The starting design is a 121-residue nanobody that sits against a Bacillus type II toxin of the RelE/ParE family, making contact mainly through CDR2 and CDR3.

Target sequence: MNYVVITEYPNLVFDKDFVKLLNAAHSKRAKLELLDSLYRLNRYGLDSMMAGSRLQEKSEGVGILYIQQDNMKLELMIEAKESFLFVRVHSFKREGLEAIRD

Starting nanobody: QVQLVESGGGSVQAGGSLRLSCAASGYLDSNYIVAWFRQAPGKGDERVAVIYPSNGGTNYADSVKGRFTISQDNAKNTVYLQMNSLKPEDTALYYCASRRAGFYSRPYENWGQGTQVTVSS

Predicted complex (target, then binder):
Amino acid sequence: MNYVVITEYPNLVFDKDFVKLLNAAHSKRAKLELLDSLYRLNRYGLDSMMAGSRLQEKSEGVGILYIQQDNMKLELMIEAKESFLFVRVHSFKREGLEAIRD
Amino acid sequence: QVQLVESGGGSVQAGGSLRLSCAASGYLDSNYIVAWFRQAPGKGDERVAVIYPSNGGTNYADSVKGRFTISQDNAKNTVYLQMNSLKPEDTALYYCASRRAGFYSRPYENWGQGTQVTVSS
């Protein structure tokens, strides 16, 4: 299991697929929304995020964080275990000018 | 210590409605979380609804979405479960529980004894 800790987010543990996504090129708005969500998750925790409706609870201690900005749709699964919040990519879509419009 | 007492259970025909109440005897501030659970015969416990009192956020089990609504009345220190379009599959012992909010999920430490809901065809 390939998990990564990032110094700015000591309460979060990330899989490598998320780290690649974090480093990928995104619109400024999408990047800021992602970073704000991680900051709030790391500082305030799972219960606060679920109360604020940014995070949809799937079961006790497990939720999906939805980020939809511009043409990006990102779903992060957040799981509380072993005194950390595990963050991994649940799904990721980016639709450009070449993408199918629905 | 908070004690939780449920009321409002009973028998109803399919398609009917019931409203359950969960009254707290002690103070439940915005740092608590309240949930309704149910246990049908031969099945494990299912959390059907939860309310986060800090801003009134709610969540529901897929089996009850669109039919059940959890709400709270801080003045009466009471949490409600409005149950509409009831089905025989909703027959269960319904009980409320509370836990303190935290960085992530904490064990539920206060439990009610439950109120029976029976839905007949």

Numbering runs sequentially along each chain, with no antibody scheme. All structures here are modelled and every binding verdict is a prediction drawn from them, so nothing has been measured.

In CDR3, F103 packs against the target's N11, N42, Y44, G45 and L85, and Y104 against its A80, S83 and L85. The binder's R99 forms salt bridges with target D47 and E60, and its framework R47 with target E57 and E60. CDR2 lies over the helical target residues M50 and A51. Each variant is built on the baseline, the best design so far, and mutations are always in the binder.

Following Y52H and S105R, the target is predicted to be bound far worse than by the baseline. Binder Y52 packs on target M50 and A51 and hydrogen-bonds to E57, while S105 hydrogen-bonds to target E60. The variant has no reliable pose. Histidine may fall short of tyrosine's reach, or arginine may be too bulky despite the acids nearby.

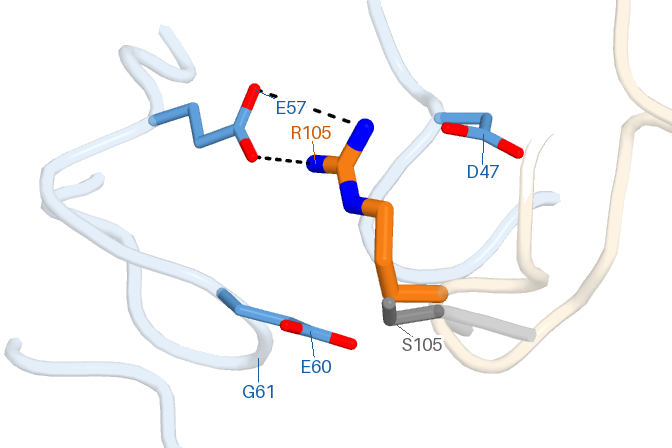
S105R near target D47, E57, E60 and G61, with the old side chain gray, the new one orange and the target's residues blue. Here and below, any dashes link polar atoms that lie close in one sampled model; the text counts only contacts that most of the models share.

A101M with Y104T is probably tighter than the baseline. Methionine lies against target D47, which alanine only grazes. Threonine keeps tyrosine's contacts with target A80, S83 and L85 and adds a hydrogen bond to the E82 backbone, although binder N59 loses its bond to the target's E57 backbone. Either mutation could be responsible, and both join the baseline.

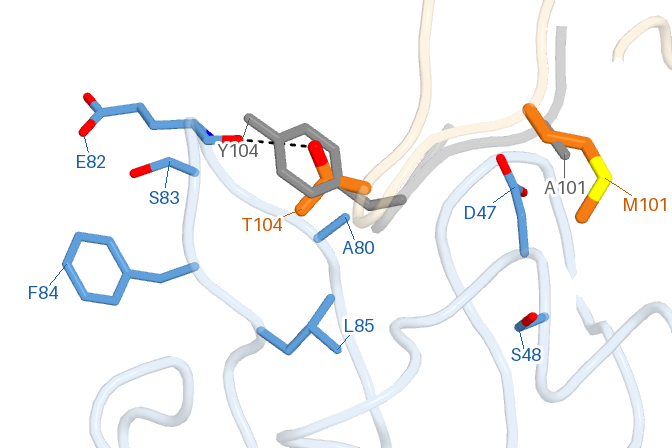
Y104T and A101M beside target D47, A80, E82, S83 and L85.

With R99H and S105Q, predicted affinity falls sharply, and no convincing pose remains. Histidine is shorter than arginine and mostly neutral, so it is unlikely to bridge target D47 and E60. Glutamine may also crowd the spot where S105 now bonds to the target's G61 backbone.

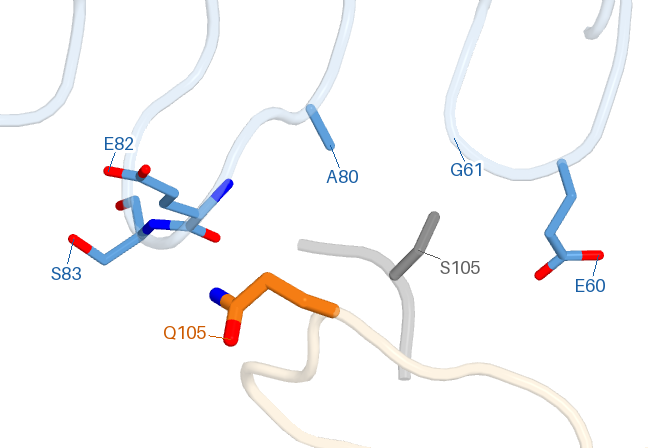
S105Q, laid onto the baseline pose, near target E60 and G61.

Once T104F and S105P are in the sequence, computed affinity is about unchanged, so the baseline stays. Phenylalanine gives up the bond to the target's E82 backbone and adds packing on F84. Proline trades serine's bond to target G61 for packing on L46, E60 and G61. The added packing may simply offset the lost hydrogen bonds.

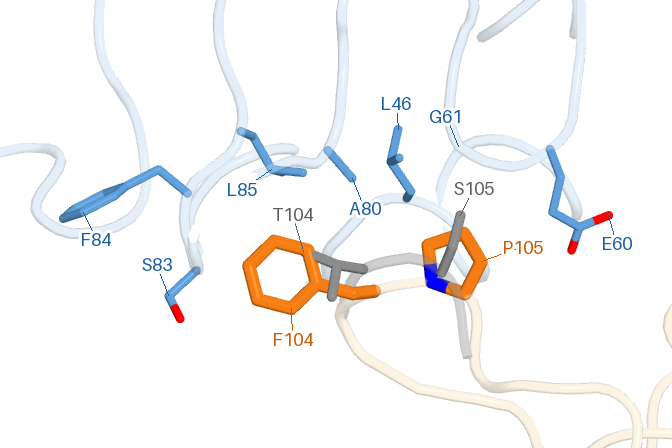
T104F and S105P with target L46, E60, G61, A80, F84 and L85.

After Y108N, the target is expected to be bound far more weakly. This CDR3 tyrosine both packs on target E60 and hydrogen-bonds to it, and with asparagine the model finds no dependable pose. A short amide presumably cannot replace the ring's reach or bulk.

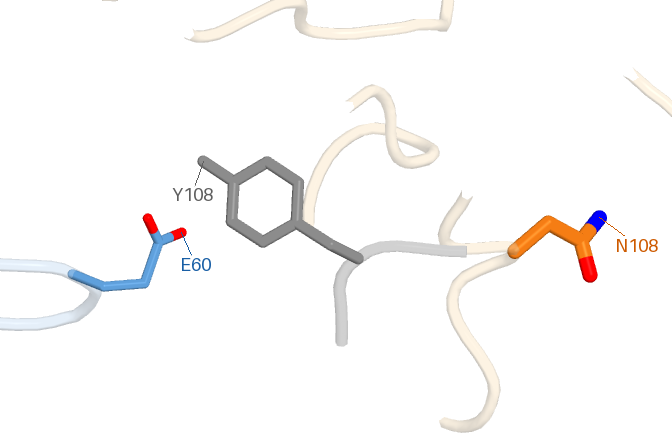
Y108N, superimposed on the baseline pose, near target E60.

The T58G and G102N variant is probably looser than the baseline. Binder position 58 has no lasting target contact either way, and N102 keeps glycine's backbone bond to target D47. However, binder R47 and R99 both lose their salt bridges to target E60, and S105 shifts from target G61 to L46 and D47. Removing one glycine and adding another may reshape the loops.

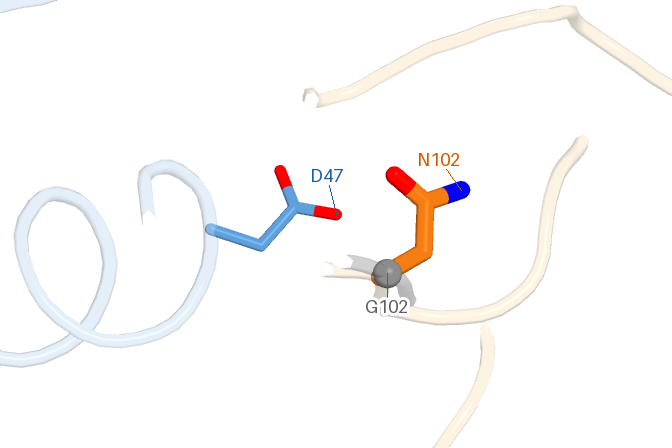
G102N next to target D47.

With R99K and M101T, modelled affinity drops steeply, and the pose becomes uncertain. Lysine keeps the charge but lacks arginine's broad, forked head, which may be needed to span target D47 and E60. Threonine also offers less surface than methionine to lay against D47, so the cause stays open.

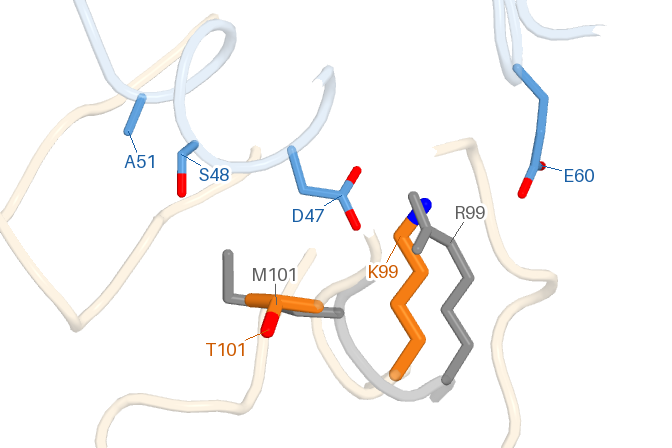
R99K and M101T with target D47, S48, A51 and E60.

Once R100K and F103S are in, predicted affinity is much lower, with no trustworthy pose. R100 only brushes target D47, whereas F103 covers the patch from target N11 to L85 and pairs its backbone with L46. Losing that ring is the likelier cause, though the two mutations are not separated.

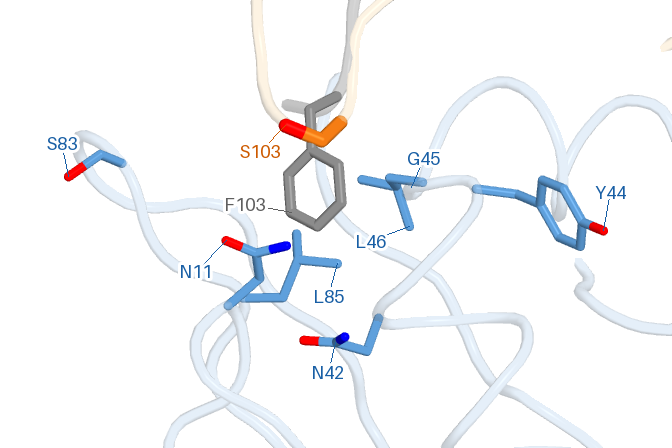
F103S among target N11, N42, Y44, G45, L46 and L85.

Following G57N, the target is predicted to be bound far better. Glycine at this CDR2 position hardly reaches target A51. Asparagine hydrogen-bonds to the backbones of target M50 and A51, and both bonds to and packs on the adjacent loop residue S53. Binder Y52 and N59 also gain contacts with target E57. A small amide seems well suited to the exposed backbone near this helix end, and G57N is carried forward.

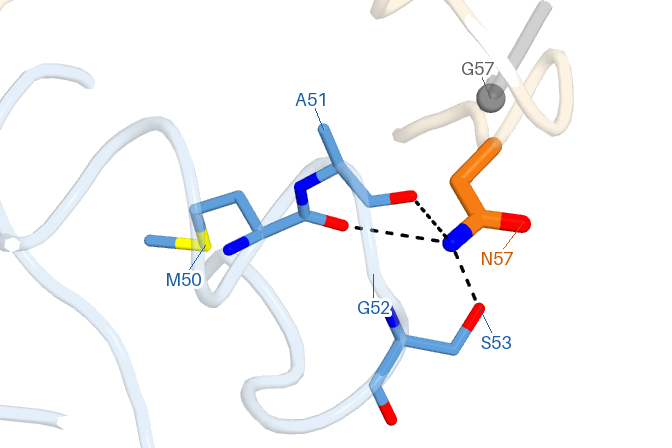
G57N beside target M50, A51, G52 and S53.

Y108H is probably far looser than the baseline. As with asparagine, no clear pose emerges. Histidine is aromatic and can hydrogen-bond, so those traits alone seem insufficient. Tyrosine's length may matter for reaching target E60 or for supporting CDR3.

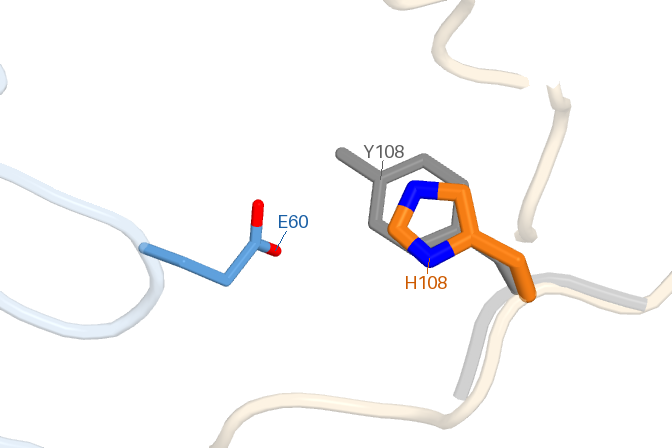
Y108H, placed on the baseline pose, near target E60.

With P53V and N57V, computed affinity falls. Valine at binder 57 has no side-chain hydrogen-bonding group and only skims target M50 and A51, while binder Y52 and N59 lose contacts with target E57. That fits a need for the amide, though replacing the binder's P53, which scarcely meets the target, could also loosen CDR2.

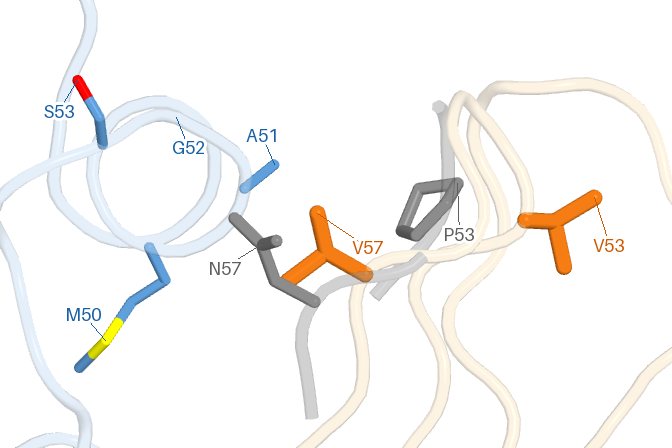
N57V and P53V near target M50, A51, G52 and S53.

Once M101N and F103L are introduced, expected affinity is far lower, and the model cannot settle on a pose. M101 has been resting on target D47 and S48, and F103 on the patch around G45 and L85. Both replacements are smaller, and leucine, though hydrophobic, may not cover what a flat ring does.

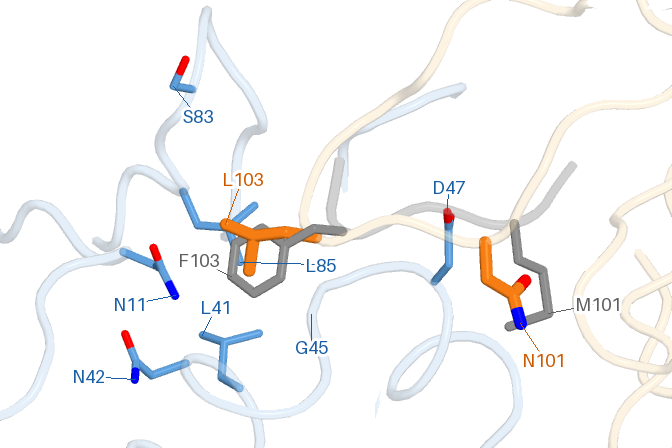
F103L and M101N with target N11, N42, G45, D47 and L85.

Following I33L and F103V, predicted binding is much worse. V103 keeps the backbone bond to target L46 and still meets N11 and G45, but loses N42, Y44 and L85. In CDR1, leucine pulls away from target D47, where isoleucine packs. Both losses may count, and the backbone bond at 103 is apparently not enough to make up for them.

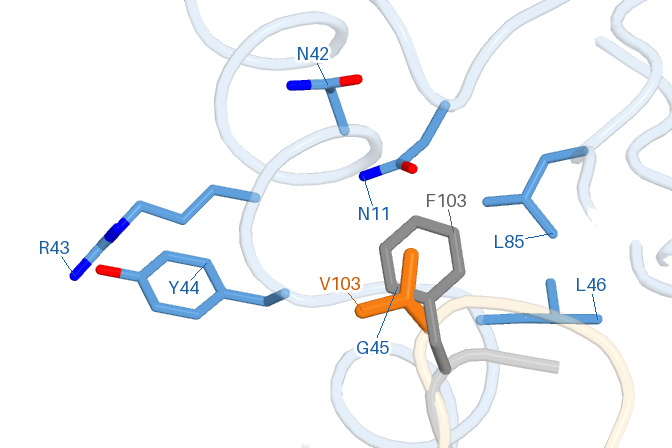
F103V amid target N11, N42, Y44, G45, L46 and L85.

Y52W with S105P is probably tighter than the baseline. Tryptophan keeps the packing on target M50, A51 and E57, extends it to D47, and hydrogen-bonds to D47 instead of E57. Proline packs on target L46 and G61, and binder G102 gains a backbone-to-backbone bond with D47. Y108 lets go of target E60, so that contact is evidently dispensable here. Proline's earlier pairing was neutral, which points toward tryptophan without proving it. Both mutations enter the baseline.

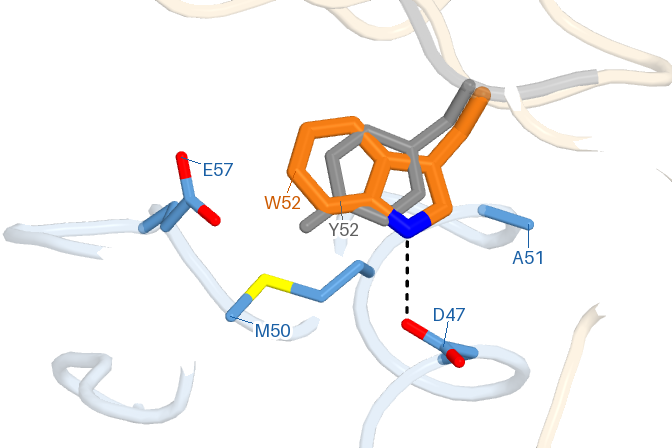
Y52W against target D47, M50, A51 and E57.

With T104Y, predicted affinity falls. Threonine by now packs only on target A80, while the restored tyrosine also reaches S83, F84 and L85 and bonds to the S83 and F84 backbones. The contacts don't explain this result, but it supports threonine over tyrosine in this setting.

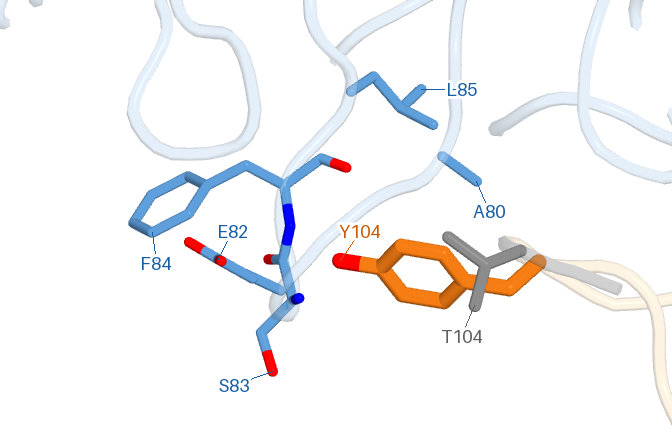
T104Y with target A80, E82, S83, F84 and L85.

Once T58S and N59K are in, modelled affinity is far lower. Binder T58 makes only glancing contact, but N59 packs on target E57 and bonds to both its side chain and backbone. Lysine forms no salt bridge there and reaches instead to the backbones of target G52 and L55. Binder W52 also loses packing on target D47 and E57, which suggests the longer side chain displaces CDR2.

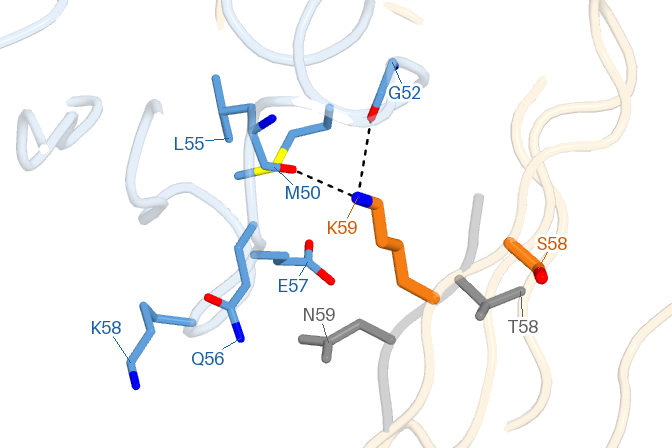
N59K and T58S near target G52, L55, Q56 and E57.

After M101Y, the target is expected to be bound less well. Tyrosine extends methionine's packing from target D47 to S48 and A51, and binder Y108 regains its bond to target E60. The contact changes offer no explanation, though a rigid ring may fit less comfortably than a flexible chain.

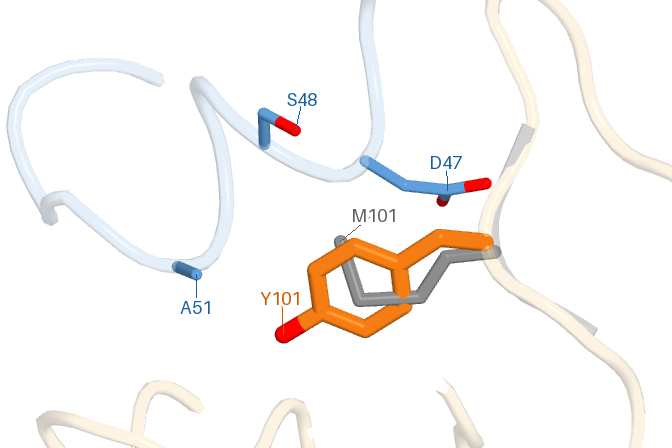
M101Y alongside target D47, S48 and A51.

The best design overall therefore carries Y52W, G57N, A101M, Y104T and S105P. It has a confidently modelled interface and is predicted to bind far better than the start.

Final nanobody: QVQLVESGGGSVQAGGSLRLSCAASGYLDSNYIVAWFRQAPGKGDERVAVIWPSNGNTNYADSVKGRFTISQDNAKNTVYLQMNSLKPEDTALYYCASRRMGFTPRPYENWGQGTQVTVSS

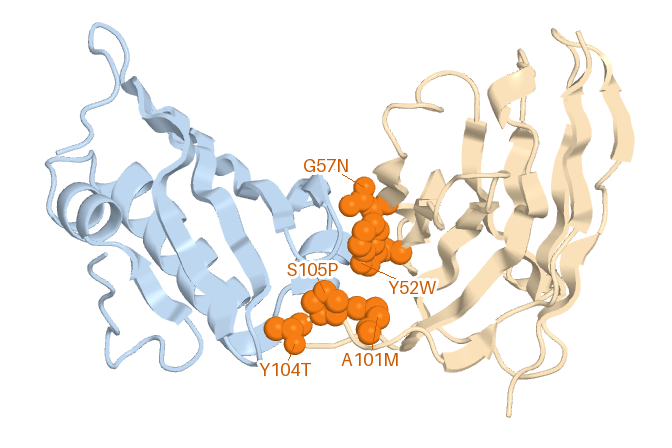
The final complex, with the target pale blue, the binder pale orange and the side chains that differ from the start as orange spheres.

The predictions favor a binder that surrounds the target's acidic D47, E57 and E60. Arginines at binder 47 and 99 supply the salt bridges, while I33, W52, M101 and the G102 backbone close around D47. They also favor phenylalanine at 103, covering the patch formed by target N11, N42, Y44, G45 and L85. In CDR2, short amides work best among those tried: asparagine at 57 for the backbone around target M50, which is the clearest single gain, and at 59 for target E57. Compact threonine and proline suit 104 and 105, and tyrosine is worth keeping at 108 even though its target contact comes and goes.

The models argue against shrinking 103 or 108, replacing R99, and putting long polar side chains at 59 or 105, although of these only the 108 mutations are tested alone. Tyrosine at 101 or 104 is also disfavored, despite touching more of the target.